# Mutating a minibinder against ribosomal protein uL11

The target is the large ribosomal subunit protein uL11 of placental mammals.

Target sequence: MPPKFDPNEIKVVYLRCTGGEVGATSALAPKIGPLGLSPKKVGDDIAKATGDWKGLRITVKLTIQNRQAQIEVVPSASAPIIRALKEPPRDKKKQKNIKHSGNITFDEIVNIARQMRHRSLARELSGTIKEILGTTQSVGCNVDSWHPHDIIDDINNGVVECPAS

Starting binder, 88 residues: GLFDFEEEEEFYERVEERLEDKLEEYLKKGYTIVPQPLILIDLDDDDDDDKEPALDIIVKDKNGNVVQTYHIFPDENNPNYIEIYQSQ

A model of the two together, with the target as the first chain:
Amino acid sequence: MPPKFDPNEIKVVYLRCTGGEVGATSALAPKIGPLGLSPKKVGDDIAKATGDWKGLRITVKLTIQNRQAQIEVVPSASAPIIRALKEPPRDKKKQKNIKHSGNITFDEIVNIARQMRHRSLARELSGTIKEILGTTQSVGCNVDSWHPHDIIDDINNGVVECPAS
Amino acid sequence: GLFDFEEEEEFYERVEERLEDKLEEYLKKGYTIVPQPLILIDLDDDDDDDKEPALDIIVKDKNGNVVQTYHIFPDENNPNYIEIYQSQ
Repeated sequence: MPPKFDPNEIKVVYLRCTGGEVGATSALAPKIGPLGLSPKKVGDDIAKATGDWKGLRITVKLTIQNRQAQIEVVPSASAPIIRALKEPPRDKKKQKNIKHSGNITFDEIVNIARQMRHRSLARELSGTIKEILGTTQSVGCNVDSWHPHDIIDDINNGVVECPAS
Repeated sequence: GLFDFEEEEEFYERVEERLEDKLEEYLKKGYTIVPQPLILIDLDDDDDDDKEPALDIIVKDKNGNVVQTYHIFPDENNPNYIEIYQSQ
């Protein structure tokens, strides 16, 4: 029989937020308040942990045990792509699925792929690069003024060489 | 559930499509697959639909050691697709 609260039980939740902001405690409070956590403290901790992503939509994993919360930033590829575009911070209240337009270099794509390599399901870096190009297409951006799908095709055909590491 | 039934069912179907073969490989090695259903909450969303399904899949070896974790949630830019990341 589960009690209403077991502090040794591990509870996990994913959160999406804007990086570097003091947490939206009204949305967070119903989920963590009953677990004995301060919504303001957890929100402040999230803001601190996501400081490198200020103004960008980011996903974090909140792990709760022993009345403490551990915060892991889960780096999706869209945030570093959007940061590379150097666009103004978007206003969440205006639109959820803002389509971006812009251009990023292939070198920046490769650097993002390297940052994400250990989290990628791909067996080699070229596969990770294609994953990042797919995300770039989903974001709505070009790469070296080309559509990302064209670069993926060129990688598959051997026209574009990818670094091994 | 906490979600639209159709949305939750489609999420798990997409997970199965992406990972079934890889998970079967682990099962053939005698590893244990532990699904952990989770929730993703959008803290910036001020409309009524701020929750989505999420999933961790934890892979343990024969000794119970975690050898892989898959982190799965809806794609931020295209909510009809999923994002899958691995860690250990």

All structures and outcomes here are computed predictions, and none has been confirmed by experiment.

## I39H/D44E

Q: Is the I39H/D44E mutant likely to gain or lose affinity relative to the starting binder, the first running best?

A: It is likely to lose affinity. Binder I39 forms a backbone hydrogen bond with target Y14, whereas H39 only grazes that residue, and the pose shifts. In a binder loop, E44 keeps the aspartate's bonds to target T18 and R57 and adds a salt bridge to K92. Disturbed strand pairing seems the likelier cost.

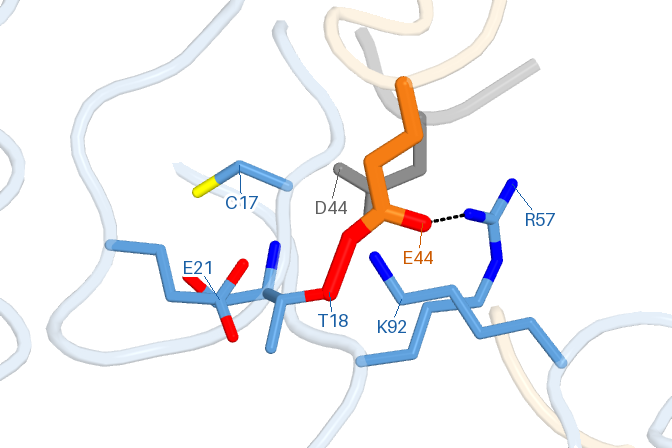
D44E, with the old side chain in gray, the new one in orange, and target C17, T18, E21, R57 and K92 in blue. Here and below, any dashes link polar atoms that lie close in one sampled model; the text counts only contacts that most of the models share.

## I39E/P74V

Q: How does I39E/P74V change predicted affinity?

A: It probably lowers it greatly. Binder E39 forms a salt bridge with target K31 but gives up the backbone bond to Y14, and the binder moves. V74 keeps the proline's backbone bond to target R16. The new charge pair appears to be a poor substitute for a well-aligned strand.

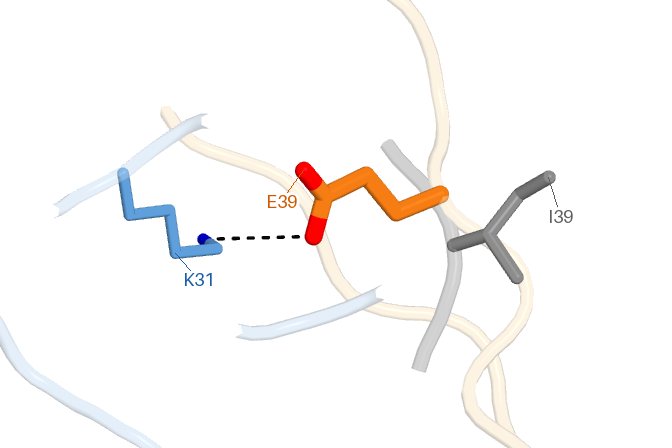
I39E near target K31, with the old binder laid onto the new pose.

## L40I/D44L

Q: Relative to the running best, is L40I/D44L predicted to bind more tightly or more loosely?

A: Much more loosely. Binder I40 lies against target Y14 and R16, as leucine does. L44 touches the target but cannot make the aspartate's hydrogen bonds to T18 or its salt bridge to R57, and the pose changes. A hydrocarbon probably suits that polar patch badly, though I40 may share the blame.

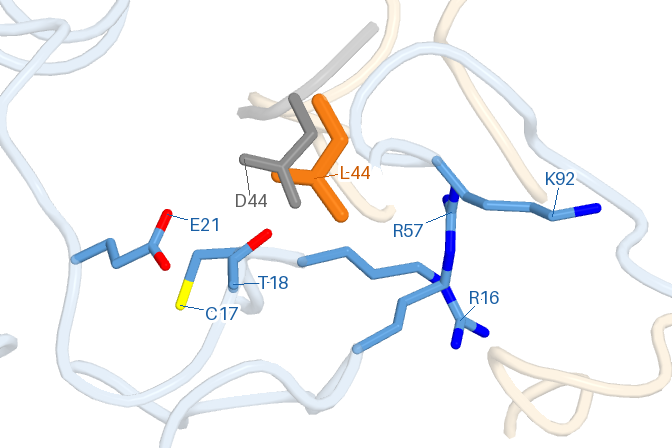
D44L among target C17, T18, E21 and R57.

## L19N/L40F

Q: Is predicted binding gained or reduced with L19N/L40F?

A: Sharply reduced. Binder helix position 19 hardly reaches target L121 either way. F40 adds target T59 to the leucine's partners, but the binder shifts and its I39 loses the backbone bond to target Y14. The rigid ring may crowd the paired strands, while asparagine could weaken the binder's helix.

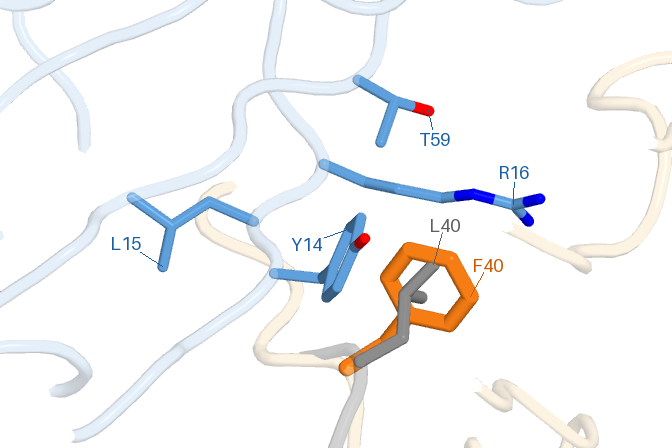
L40F beside target Y14, L15, R16 and T59.

## I41V/Q86L

Q: Which label fits the prediction for I41V/Q86L: beneficial, detrimental or neutral?

A: Detrimental. Binder V41 keeps its backbone bonds to target Y14 and R16, but the shorter side chain no longer reaches V13 or L15. In the binder's last strand, L86 still touches target R119 but lacks the glutamine's hydrogen bonds to the R119 and S120 backbone. Either loss could explain the result and the altered pose.

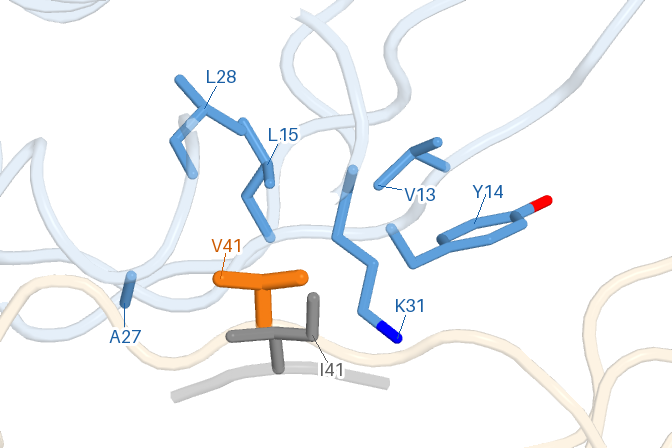
I41V with target V13, L15 and K31.

## I39P/D75P

Q: Is predicted binding impaired by I39P/D75P?

A: Yes, severely. Binder P39 retains a backbone bond to target Y14 and adds contact with V13, while loop position 75 remains at the fringe of the interface. The contacts do not explain so large a drop. Proline restricts the backbone and lacks an amide hydrogen, so strain is one possibility.

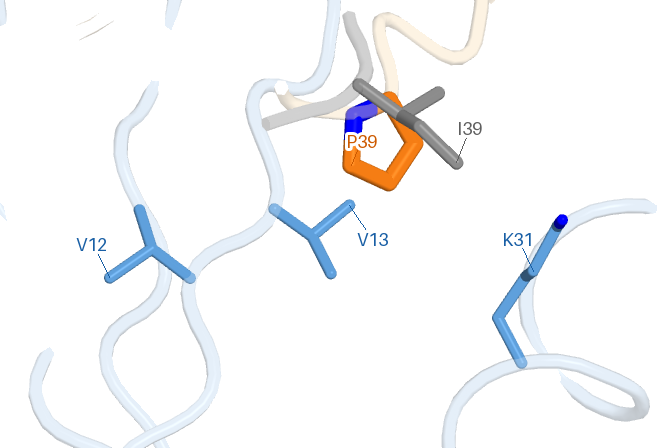
I39P near target V12, V13 and K31.

## K22V/L40Y

Q: Is K22V/L40Y likely to gain or lose affinity?

A: It is likely to lose a great deal. V22 removes a binder charge that sits unfavorably near target R123. However, Y40 has no lasting contact with the target, and binder L38 and I39 lose their hold on target Y14 as the pose changes. As with phenylalanine, a ring at position 40 seems hard to accommodate.

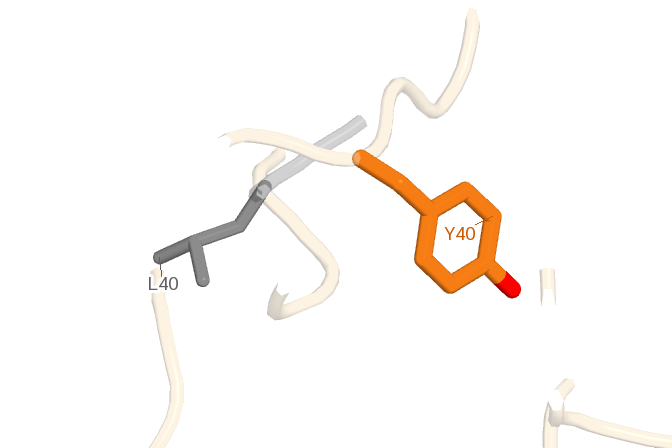
L40Y, with the old binder laid onto the new pose and no target residue close enough to be drawn.

## I41T/E83M

Q: How does I41T/E83M change predicted affinity?

A: It probably lowers it steeply. Binder T41 keeps its backbone bonds but trades target V13 for A27, bringing a hydroxyl into a largely nonpolar site. M83 rests against target S76 and gives up the glutamate's salt bridge to R16. Binder I39 also loses its bond to target Y14, so several losses may add up.

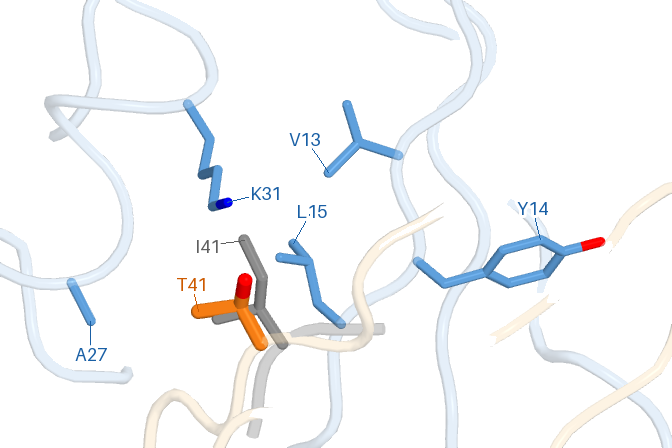
I41T among target V13, L15, A27 and K31.

## L40W/L43D

Q: Is L40W/L43D predicted to be a tighter or a looser binder than the running best?

A: Far looser. The mutant cannot be placed reliably on the target, so its contacts are uncertain. Binder L43 normally nestles among target L15, C17, A27 and L28, where a charge would probably be costly. Tryptophan also brings a still larger ring to position 40.

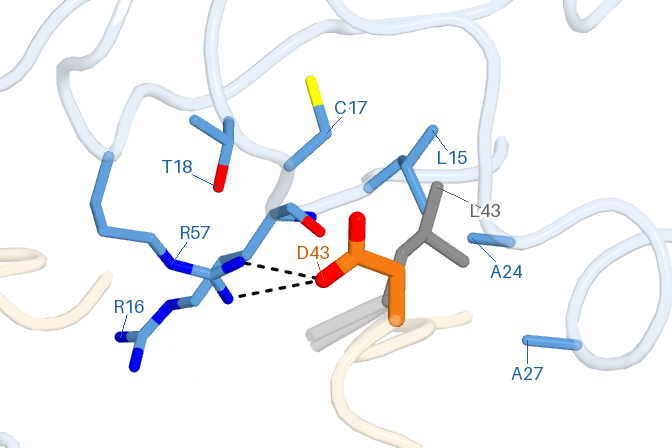
L43D with target L15, C17, A24 and A27.

## L38I/Y85R

Q: Is predicted binding gained or reduced with L38I/Y85R?

A: Greatly reduced. Binder I38 keeps the leucine's contact with target Y14 but loses V12. Binder Y85 lies across target S76, M116 and R119, whereas R85 keeps only R119 and sets one positive charge beside another. Lost packing and repulsion are both plausible causes.

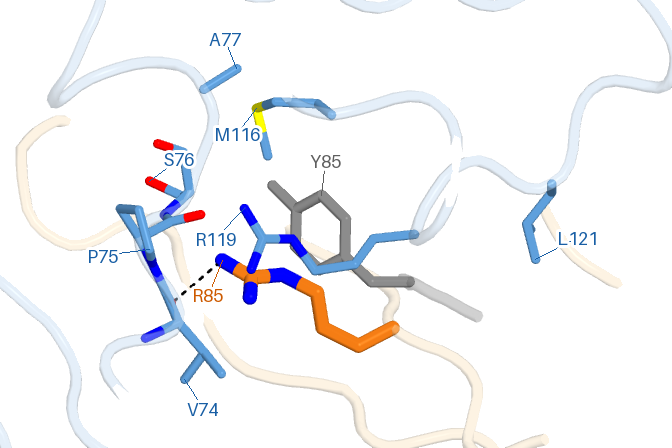
Y85R near target S76, M116 and R119.

## Y70M/E76K

Q: Is Y70M/E76K predicted to be beneficial, detrimental or neutral?

A: Strongly detrimental. Binder Y70 touches target L121, and binder E76 forms salt bridges with target R16 and R57. Neither replacement holds a stable contact. Reversing the charge beside these arginines is the more obvious suspect, although the mutations are not tested separately.

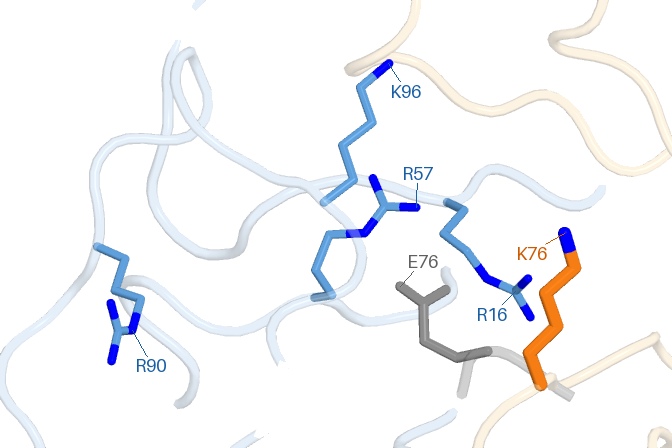
E76K with target R16, R57, R90 and K96.

## I41L/Y70L

Q: Is predicted binding impaired by I41L/Y70L?

A: Yes, it is impaired. Binder L41 keeps target L15 and K31 but misses V13, and binder I39 loses its backbone bond to target Y14. L70 only brushes target L121. Since leucine is as large and as nonpolar as isoleucine, shape may matter at position 41.

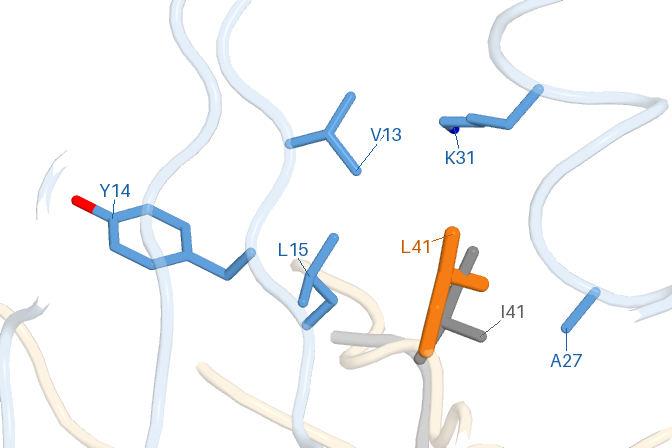
I41L beside target V13, L15 and K31.

## I41T/E76Q

Q: Is I41T/E76Q likely to gain or lose affinity?

A: It is likely to lose affinity. Binder T41 keeps its backbone bonds but loses the isoleucine's packing against target V13, L15 and K31. Q76 exchanges the salt bridges for hydrogen bonds to target S78 and the R57 backbone. The drop is smaller than with E76K, which fits a neutral residue being better tolerated here, though the accompanying mutations differ.

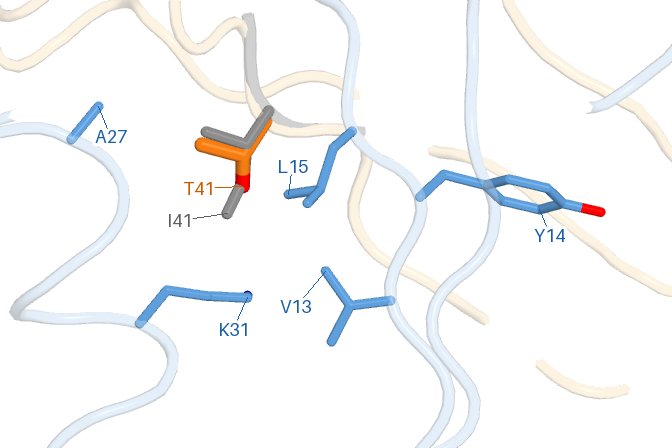
I41T with target V13, Y14, L15 and K31.

## D56G/F73Q

Q: How does D56G/F73Q change predicted affinity?

A: It probably lowers it by a wide margin. Glycine removes binder D56's hydrogen bond to target Y14 and salt bridge to K61. Q73 bonds to target T59 but gives up the phenylalanine's packing on Y14, T59 and V74. Both mutations strip support from target Y14, which may be why the pose shifts.

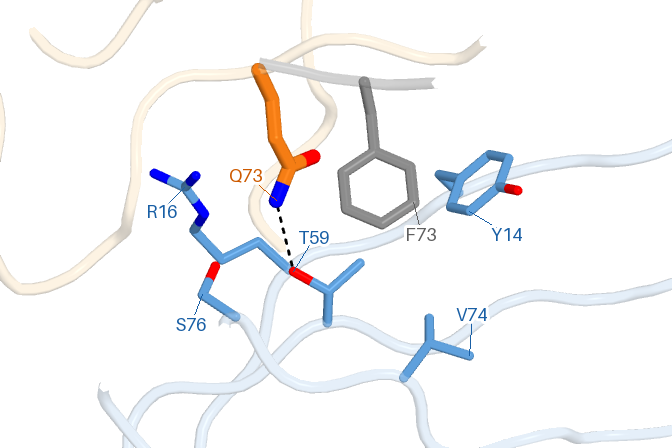
F73Q near target Y14, T59 and V74.

## F73L/N77D

Q: Is F73L/N77D predicted to bind more tightly or more loosely than the running best?

A: Neither; predicted affinity is about the same, and the starting binder remains the running best. Binder L73 loses target T59 and V74 but still covers Y14. D77 keeps the asparagine's contact with target S138 and adds a backbone bond to K99. Covering Y14 may be enough at position 73, or a loss and a gain may cancel.

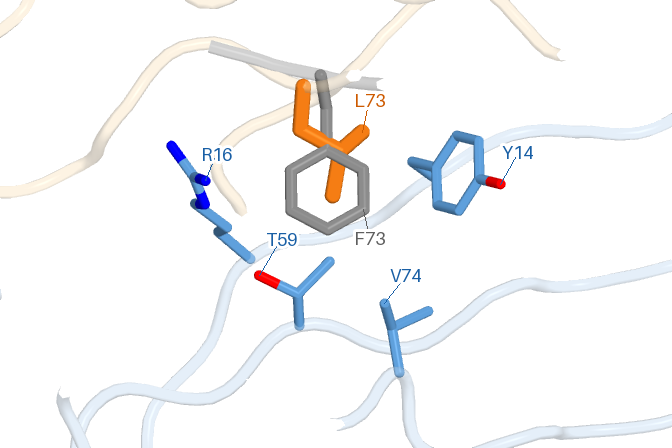
F73L beside target Y14, T59 and V74.

## D45S/N77F

Q: Is predicted binding gained or reduced with D45S/N77F?

A: Gained, and both mutations carry forward into the new running best. Binder position 45 has no persistent target contact before or after. Binder N77 touches only target S138, whereas F77 also reaches S78, I82, K99, H100 and V139. The ring filling this partly nonpolar pocket is the likely source of the gain, though it is not tested alone.

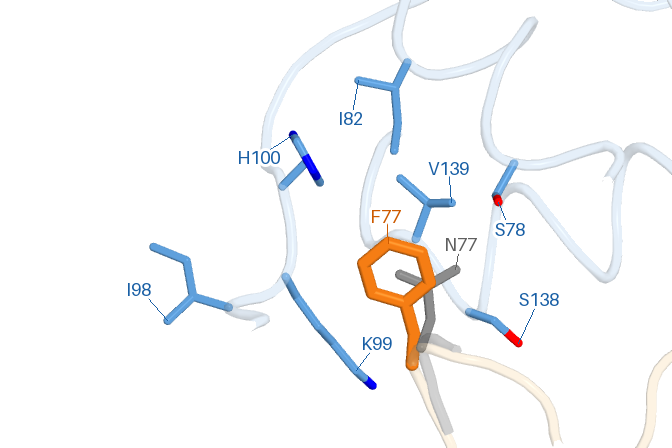
N77F among target S78, I82, K99, H100, S138 and V139.

## L40I/F77P

Q: Is L40I/F77P predicted to be beneficial, detrimental or neutral?

A: Strongly detrimental. Binder I40 keeps target Y14 and R16 and adds L15, but P77 retains only target S78 and V139 from the phenylalanine's pocket. Emptying that pocket probably hurts. Both mutants carrying L40I fare badly, so its branch next to the backbone may also be a liability.

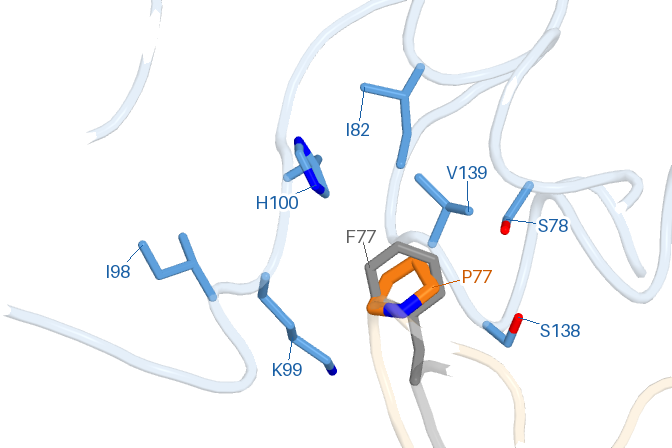
F77P with target S78, I82, H100 and V139.

## L40M/D75N

Q: Is predicted binding impaired by L40M/D75N?

A: Not at all; it is enhanced, and this mutant becomes the running best. Binder M40 extends the leucine's contacts to target L15 and T59, perhaps because a flexible, unbranched chain fits where rings and isoleucine do not. Binder D75 is barely engaged, whereas N75 hydrogen-bonds to target S78 and lies against S138. Either mutation could drive the gain. Binder E52 also replaces E83 as a salt-bridge partner of target R16.

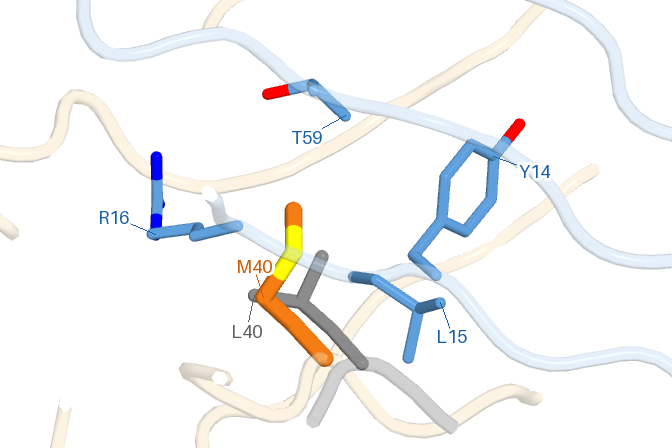
L40M beside target Y14, L15, R16 and T59.

## The final design

The best design overall carries L40M/D45S/D75N/N77F. It is predicted to bind far better than the starting binder, and its interface is modelled with confidence.

Final sequence: GLFDFEEEEEFYERVEERLEDKLEEYLKKGYTIVPQPLIMIDLDSDDDDDKEPALDIIVKDKNGNVVQTYHIFPNEFNPNYIEIYQSQ

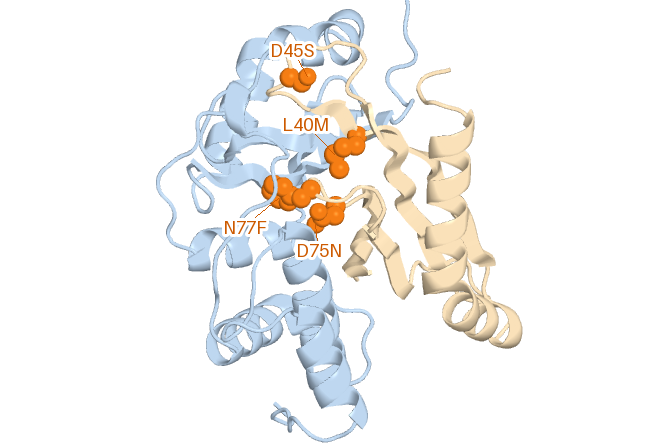
The whole final complex, with the target in pale blue, the binder in pale orange and the side chains that differ from the start as orange spheres.

## What this target wants from a binder

Because every mutant pairs two mutations, preferences at single positions are inferences. The predictions favor a binder whose residues 38 to 43 run along the target strand from V12 to C17, with backbone bonds to Y14 and R16. They favor leucine at binder positions 38 and 43, isoleucine at 39 and 41, and flexible methionine at 40. Target Y14 is best kept surrounded, with aspartate at binder position 56 and a nonpolar side chain at 73.

Around that strand, the predictions favor acidic binder residues at 44 and 76, facing target R57 and its basic neighbors. They also favor asparagine at 75 beside target S78, phenylalanine at 77 in the pocket by target I82 and V139, and Y85 and Q86 against target R119.

They disfavor rings or isoleucine at binder position 40, smaller, polar or reshaped side chains at 41, and proline at 39, 75 or 77. A negative charge at 43, a positive charge at 76 or 85, and new contacts that come at the expense of strand pairing all accompany weaker predicted binding.